# Fitting a nanobody to a RelE/ParE family toxin

The target is a RelE/ParE family toxin from a type II toxin-antitoxin system in an unclassified Mesorhizobium, and the sequence used may be one domain of the protein. Its binding site is a mostly helical surface with aromatic, aliphatic and positively charged side chains.

Target sequence: MRLVWTTSAKQDLGEIVTYIWYDSPSAAKRIRERVEKTTRYLRSQPYMGRVGELPDTREAFVPPSYRIVYRISDGTVSILRVLHTSRQWPPGPDAPADESS

Starting nanobody: EVQLVESGGGLVRAGGSLRLSCAASLRSFSSIKGYIGWFRQDPGKEREFVAAIRLSSDGTSYPDSVKGRFTISKDNARNAVYLQMNNLKPEDTAVYYCAVEIWLDNGISSEDYWGQGTQVTVSS

The two are predicted to dock like this:
């Protein structure tokens, strides 16, 4: 299947990598590589993730503490968000509205 | 392809200082997302992170083992990075490698390059 990243998902990954980098550049590299590897698996096995909280979404776990929120539509896997597993998703009532592509 | 050349290693007594240099064949640090830094390794052990500085900004990172003793800096005009090592201890003895990690497509992928290493030996 075709794989695309939304702007929000790219921004999520950049923030995660930068946050971890200040503690450990090696750990930041490992999580980036695991996220990329998981998205490659989603291209060939798009239903491997669990059904997500939002309609028409699914979630794939990225060890040790991250998840990918994605959608399958029209032969395309769209990476919507990359989140720490402790982060509330969907956002609470006071969170800014997200725009997904 | 990026080439990295380390210099400045050698033998020093405990409590002494050394300054390592790494010359990079990059066009301009300020236009590149990612970091350049130093790792060290003893034979038979895993490579250990020592210090890093962002290429396009001044953000730095150090592990607790060297914090306060080691300082990383860069010279954008020379495309060079430096590691000032003060109050050296015998446990700082290792081969020190310069490395660069270039982040592509907002960090979705990267290109990694390594130097050949320079030996630092700290005698008691």
């Amino acid at each position: 299947m075709r794989l695309v990243w939304t702007t929000s998902a790219k921004q999520d990954l950049g923030e995660i990598v930068t946050y971890i980098w200040y503690d450990s550049p090696s750990a930041a590299k490992r999580i980036r590589e695991r996220v990329e590897k998981t998205t490659r698996y989603l291209r060939s096995q798009p239903y491997m993730g669990r059904v997500g909280e939002l309609p028409d979404t699914r979630e794939a776990f990225v060890p040790p503490s991250y998840r990918i929120v994605y959608r399958i539509s029209d032969g395309t896997v769209s990476i919507l968000r990359v989140l720490h597993t402790s982060r509330q998703w969907p956002p609470g009532p006071d969170a800014p509205a997200d725009e997904s592509s | 392809e990026v080439q990295l050349v380390e210099s400045g290693g050698g033998l020093v007594r405990a409590g002494g200082s050394l300054r390592l240099s790494c010359a990079a064949s990059l066009r301009s640090f300020s236009s590149i997302k990612g970091y350049i830094g130093w790792f060290r390794q003893d034979p038979g052990k895993e490579r250990e992170f020592v210090a890093a500085i962002r290429l396009s900004s001044d953000g730095t990172s150090y592990p607790d083992s060297v914090k306060g003793r080691f300082t990383i800096s860069k010279d954008n005009a020379r495309n060079a990075v430096y590691l000032q090592m003060n109050n050296l201890k015998p446990e700082d003895t290792a081969v020190y490698y310069c490395a660069v990690e270039i982040w592509l497509d907002n960090g979705i992928s990267s290109e990694d390059y390594w130097g050949q290493g320079t030996q630092v030996t700290v005698s008691s």

Residues are numbered sequentially along each chain, without an antibody numbering scheme. All structures and changes in binding described here are predictions, and none has been measured.

In the starting model, the nanobody's CDR2, along with Tyr35 of CDR1 and framework Phe49, covers a patch formed by the toxin's Trp21, Tyr22 and Pro25. CDR3 lies against the toxin's Trp5, Val17 and Trp21 and makes salt bridges to its Lys10, Lys29 and Arg32. Each step makes one substitution in the running best and is compared with it.

## CDR2 and the aromatic patch

The first step changes the nanobody's Ala52 to Trp, and it is predicted to be damaging. Alanine rests against the toxin's Trp21, whereas the tryptophan variant cannot be placed on the target with confidence. There may be too little room for a large ring, though no reliable structure shows this. The starting design remains the running best.

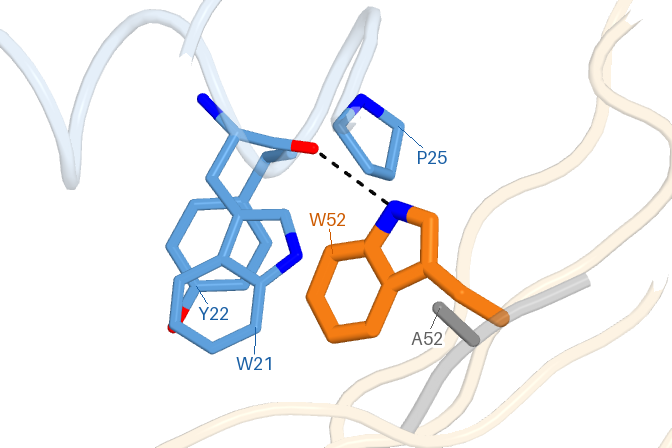
Ala52 to Trp near the toxin's Trp21, Tyr22 and Pro25, with the old side chain in gray, the new one in orange and target residues in blue. Here and below, any dashes link polar atoms that lie close in one sampled model; the description keeps to bonds found in a majority of the models.

Nearby in CDR2, Arg54 to Leu sends computed binding sharply up. Both side chains lie against the toxin's Trp21, and the nanobody's Asp105 now also nestles against the target's Lys10. Leucine probably covers the indole ring with less flexibility to give up, and it removes a positive charge from a binder approaching a basic site. Leu54 joins the running best.

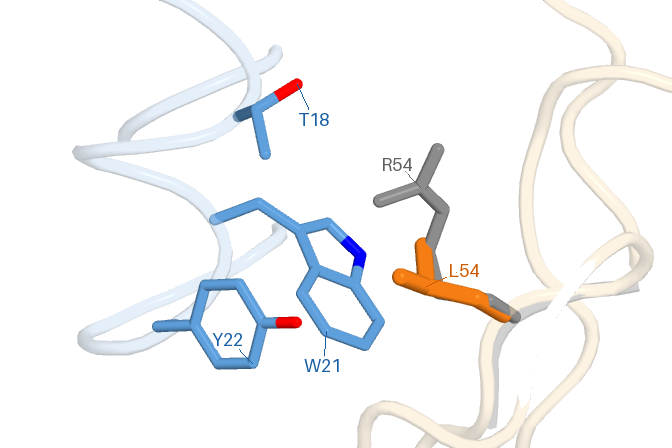
Arg54 to Leu beside the toxin's Thr18, Trp21 and Tyr22.

Ser61 to His, also in CDR2, is inferior by the score. Serine hydrogen-bonds to the backbone of the toxin's Trp21 and Tyr22 while touching both residues and Pro25. Histidine keeps only the packing against Trp21 and Pro25. The nanobody's Leu54 gains contact with Tyr22, but its Tyr35 loses Pro25. The ring seems to give too little in return for the hydrogen bonding, so serine stays.

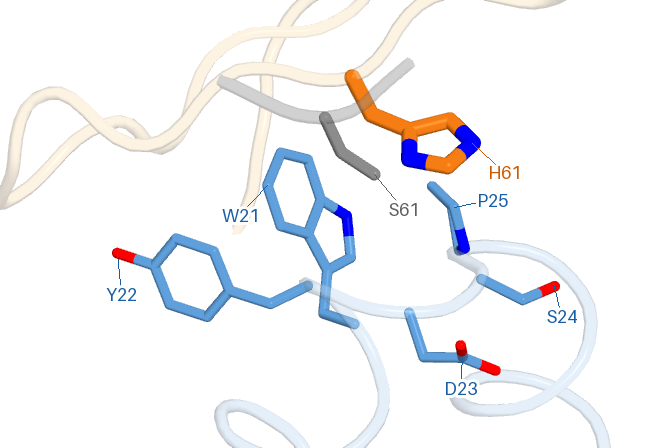
Ser61 to His along the toxin's stretch from Trp21 to Pro25.

## The charged and hydrophobic sides of the site

In CDR3, Glu101 to Gln is expected to hurt a great deal. Glutamate forms salt bridges with the toxin's Lys29 and Arg32, which glutamine only grazes. Since the two side chains are nearly the same shape, the missing negative charge is the likely cause. Glu101 is kept.

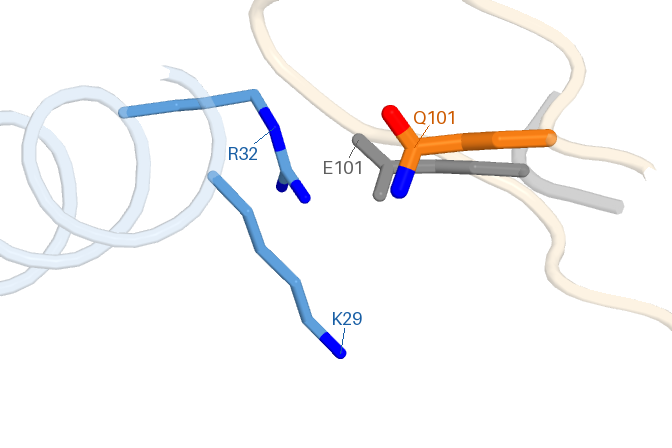
Glu101 to Gln opposite the toxin's Lys29 and Arg32.

Back in CDR2, Leu54 to Ser brings computed binding far down. Leucine sits on the toxin's Trp21, but the serine variant has no dependable binding arrangement. Arginine and leucine both offer the ring a sizeable hydrocarbon surface, and serine is presumably too short and polar to do so. Leucine stays.

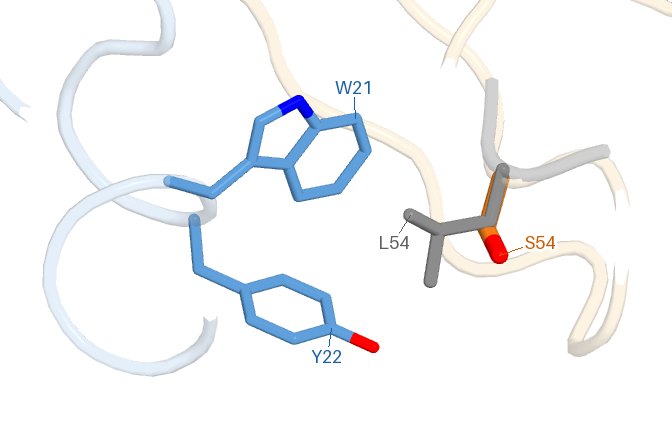
Leu54 to Ser beside the toxin's Trp21 and Tyr22, with the variant laid onto the earlier design's pose.

Changing CDR3's Asp112 to Glu is predicted to be advantageous. Either acid makes a salt bridge with the toxin's Lys29. With glutamate here, the nanobody's Glu101 gives up its own bridge to that lysine, and Leu54 picks up contact with the target's Tyr22. The extra methylene may let the charges meet more comfortably, although the contacts alone do not settle the reason. Glu112 is carried forward alongside Leu54.

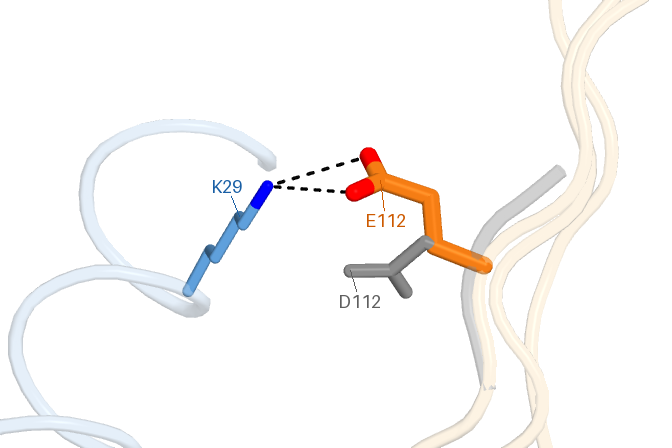
Asp112 to Glu next to the toxin's Lys29.

The next step, Ile108 to Leu in CDR3, gives a design that is inferior by the score. Both isomers touch the toxin's Trp5, Lys10 and Leu13, but the nanobody's Asn106 loses its backbone-to-backbone hydrogen bond with the target's Gly14. Isoleucine branches closer to the main chain, which may help hold this stretch of loop in position. It is retained.

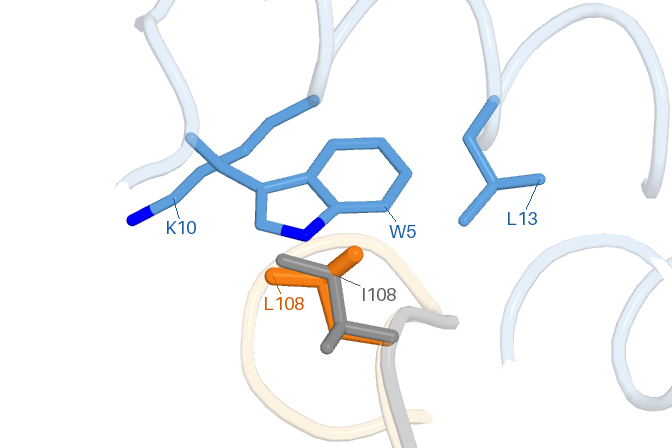
Ile108 to Leu among the toxin's Trp5, Lys10 and Leu13.

With Glu112 to Gly, computed binding goes down. The CDR3 glutamate's salt bridge to the toxin's Lys29 disappears, and glycine makes no lasting contact with the target. The nanobody's Glu101 pairs with Lys29 again, apparently without making up the loss, while Leu54 lets go of the target's Tyr22. Position 112 seems to benefit from an acid of its own, and the running best keeps Glu112.

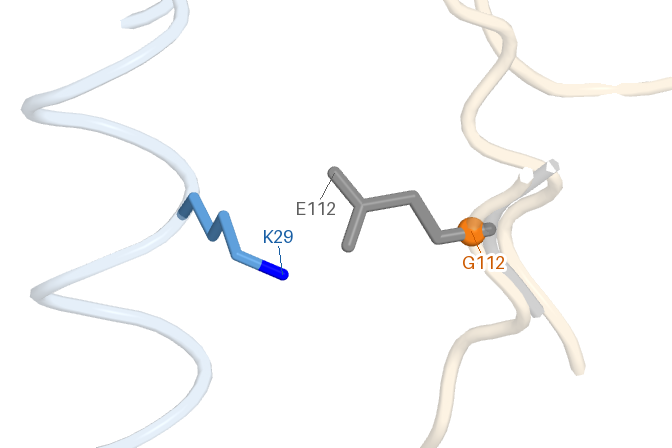
Glu112 to Gly next to the toxin's Lys29.

## Position 61 and the turn around Pro25

Ser61 to Leu in CDR2 is expected to help. Leucine cannot make serine's hydrogen bonds to the toxin backbone, but it keeps the packing against Trp21, Tyr22 and Pro25 and extends it to Ser24. In CDR3, Asn106 settles against the target's Gly14, while Asp105 loses its packing against Lys10. Unlike histidine, leucine appears to cover this largely nonpolar surface well enough to outweigh the lost hydrogen bonds. The running best now carries Leu54, Leu61 and Glu112.

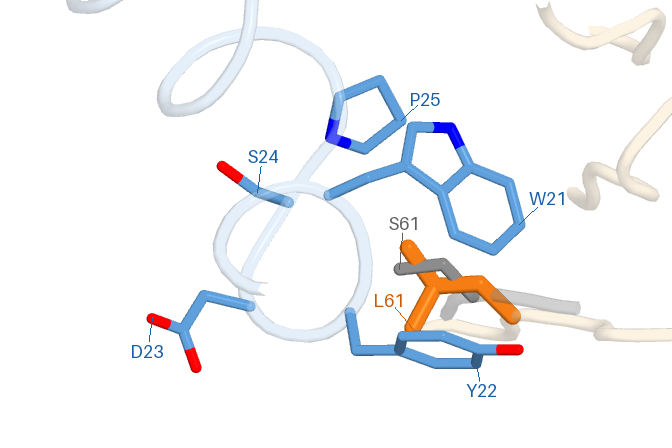
Ser61 to Leu along the toxin's stretch from Trp21 to Pro25.

Shortening the same residue, Leu61 to Ala, is predicted to be damaging. Alanine still touches the toxin's Trp21, Tyr22 and Pro25 but falls short of Ser24. The nanobody's Asn106 loses its packing on Gly14, although Glu101 regains a salt bridge with Arg32 and Asp105 again leans on Lys10. Leucine's advantage probably depends on its bulk as well as its nonpolar character, and it stays.

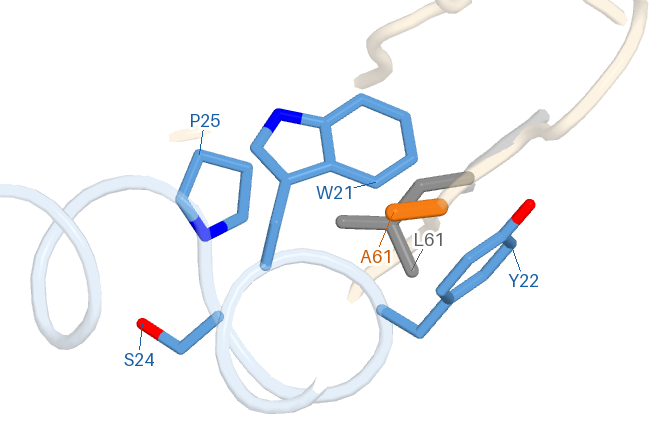
Leu61 to Ala near the toxin's Trp21, Tyr22, Ser24 and Pro25.

## CDR3 along the helix and CDR2 beside it

Gly107 to Tyr in CDR3 is far inferior by the score. Glycine's backbone hydrogen-bonds to the toxin's Arg32, whereas tyrosine loses that bond and lies against Leu13, Gly14 and Val17. Asp105 loses its salt bridge to the target's Lys10, Asn106 loses its hydrogen bond to that lysine's backbone, and Leu61 leaves Ser24. The ring seems to gain its packing by displacing the loop, so glycine remains.

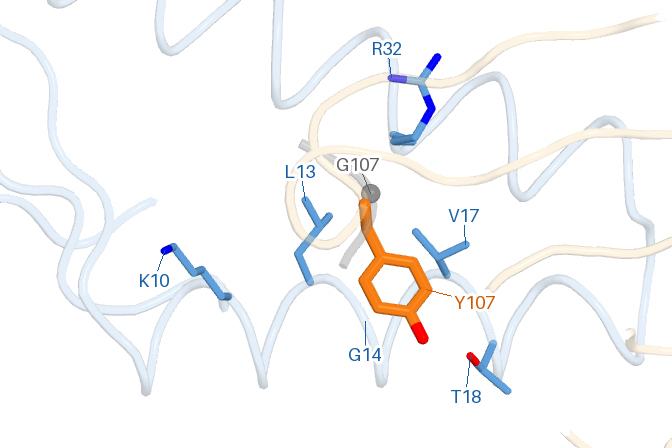
Gly107 to Tyr among the toxin's Lys10, Leu13, Gly14, Val17, Thr18 and Arg32.

One residue earlier, Asn106 to Asp lowers computed binding steeply. Asparagine fits against the toxin's Lys10 and Gly14, hydrogen-bonding to the backbone of the former and making a main-chain bond with the latter. The aspartate variant yields no trustworthy complex. An acid might look attractive near a lysine, but aspartate lacks the amide hydrogens that can be donated to a backbone carbonyl, which may explain the result. Asn106 is kept.

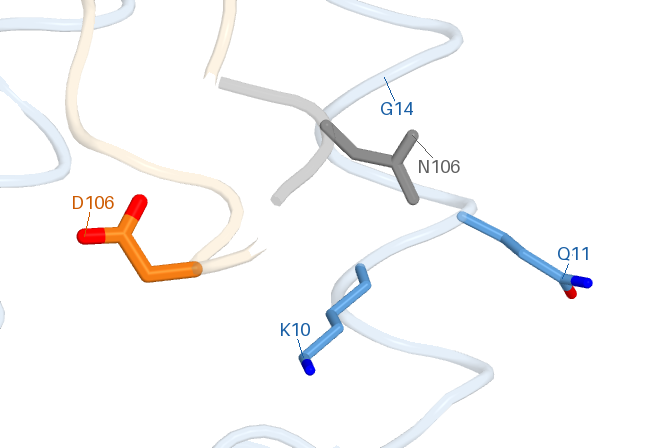
Asn106 to Asp near the toxin's Lys10, Gln11 and Gly14, with the variant laid onto the earlier design's pose.

In CDR2, Leu61 to Tyr is expected to hurt. Tyrosine keeps the toxin's Trp21 and Pro25 but trades Tyr22 and Ser24 for Asp23. The nanobody's Tyr35 also comes away from Pro25, as it does with histidine at 61, and Asn106 no longer packs against Gly14. A flat ring apparently fits this turn less well than a branched aliphatic chain. The running best is unchanged.

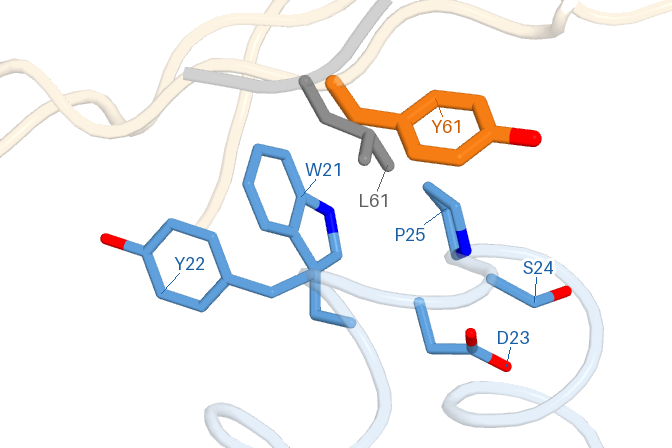
Leu61 to Tyr along the toxin's stretch from Trp21 to Pro25.

Ile108 to Gln in CDR3 is predicted to be severely damaging. In the running best, isoleucine rests on the toxin's Trp5 and Lys10 while its backbone hydrogen-bonds to Arg32. With glutamine, the model finds no convincing way to seat the nanobody. Taken with the milder setback from leucine, this suggests that the position needs a hydrophobic side chain and also cares about its shape. Isoleucine stays.

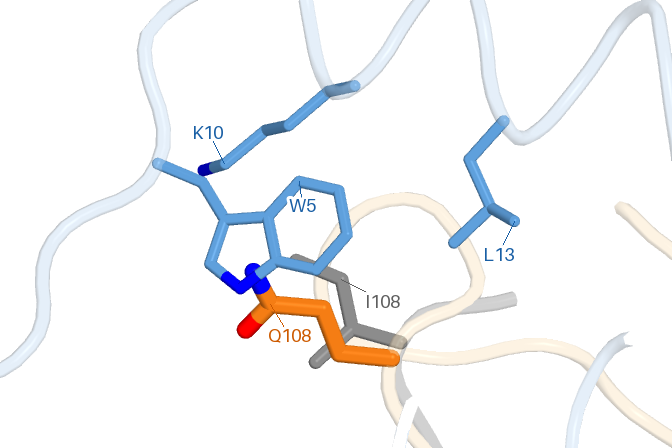
Ile108 to Gln near the toxin's Trp5, Lys10 and Leu13, with the variant laid onto the earlier design's pose.

Computed binding goes down heavily with Gly107 to Phe. Like tyrosine, phenylalanine exchanges the backbone bond to the toxin's Arg32 for packing on Leu13, Gly14 and Val17. Asp105 and Asn106 again lose their polar links to Lys10, and Leu61 loses Ser24. The shared pattern points to the ring's bulk, rather than tyrosine's hydroxyl, as the difficulty. Gly107 remains.

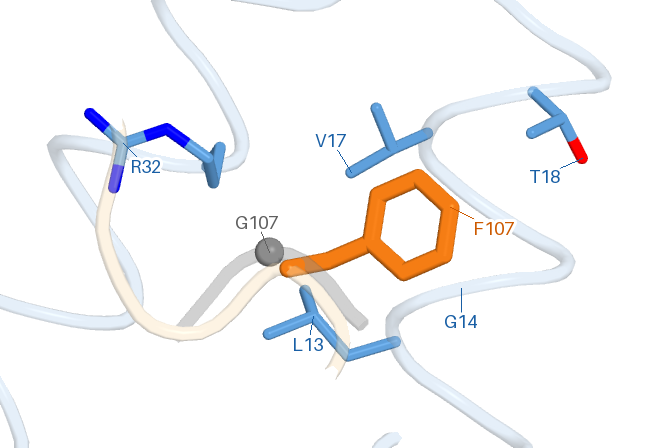
Gly107 to Phe among the toxin's Leu13, Gly14, Val17, Thr18 and Arg32.

Further along CDR3, Ser110 to Trp is much inferior by the score. Serine both touches the toxin's Arg32 and hydrogen-bonds to it. Tryptophan spreads over Arg32, Glu33 and Glu36 without that bond, and the nanobody's Asn106 loses its hydrogen bond to the backbone of Lys10. Covering charged residues with a large ring is probably a poor substitute for well-placed polar contacts, and serine is retained.

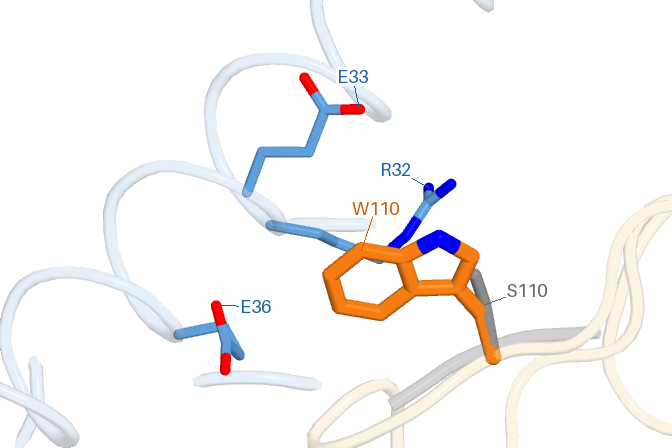
Ser110 to Trp beside the toxin's Arg32, Glu33 and Glu36.

## CDR1 and CDR2 around Trp21

In CDR1, Tyr35 to Asn is expected to hurt badly. Tyrosine lies against the toxin's Trp21 and Pro25, and the asparagine variant has no reliably modelled position on the target. Aromatic rings make good partners for both tryptophan and proline, and a short amide likely leaves them poorly covered. Tyr35 stays.

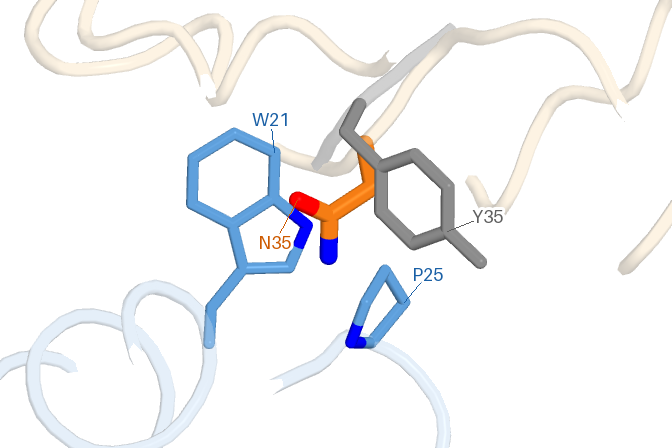
Tyr35 to Asn near the toxin's Trp21 and Pro25, with the variant laid onto the earlier design's pose.

Ala52 to Leu in CDR2 makes computed binding go down. Leucine keeps alanine's contact with the toxin's Trp21 and adds Pro25, but Tyr35 loses Pro25, Leu61 loses Ser24 and Asn106 loses its packing on Gly14. Together with the tryptophan result, this suggests a tight space where a larger residue crowds its neighbors. Alanine is kept.

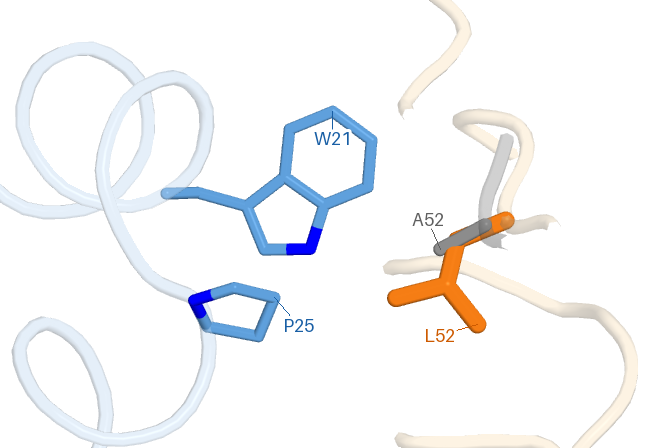
Ala52 to Leu near the toxin's Trp21 and Pro25.

## What the toxin wants from a binder

The best design overall combines Arg54 to Leu, Ser61 to Leu and Asp112 to Glu. It is far superior to the start by the score, and its interface is modelled with confidence.

Final nanobody: EVQLVESGGGLVRAGGSLRLSCAASLRSFSSIKGYIGWFRQDPGKEREFVAAILLSSDGTLYPDSVKGRFTISKDNARNAVYLQMNNLKPEDTAVYYCAVEIWLDNGISSEEYWGQGTQVTVSS

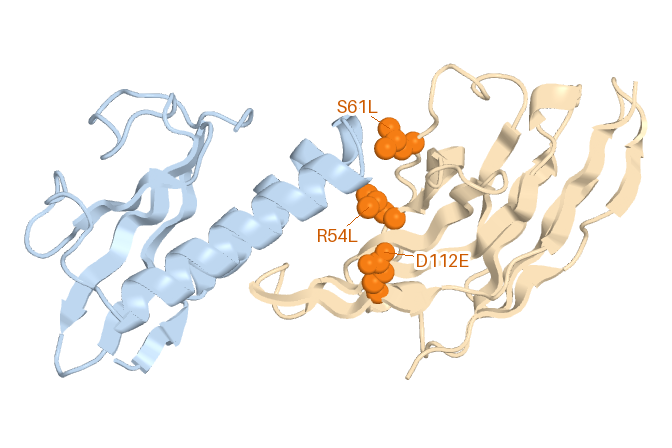
The whole final complex, with the target in pale blue, the nanobody in pale orange and the side chains that differ from the start as orange spheres.

Around the toxin's Trp21, Tyr22 and Pro25, the predictions favor a closely fitted hydrophobic cover: the nanobody's aromatic Tyr35, a small Ala52, and leucines at 54 and 61. Its Phe49 and Trp103 also contact this region, though neither is varied. Small polar residues at 35 or 54, larger ones at 52 and rings at 61 all fare worse.

Opposite the toxin's Lys29 and Arg32, the predictions favor acids at nanobody positions 101 and 112, with glutamate preferred to aspartate at 112. The evidence for Glu101 comes from an earlier design, and it has no steady contact in the final model.

In the middle of CDR3, they favor preserving the loop's fit. Asp105 and Asn106 hold the toxin's Lys10 and Gly14, Ile108 rests on its Trp5, and Ser110 joins the backbones of Gly107 and Ile108 in hydrogen-bonding to its Arg32. The changes to avoid here are an acid at 106, a polar residue or even leucine at 108, and large rings at 107 or 110, which reach more of the target but give up polar contacts and lower predicted binding.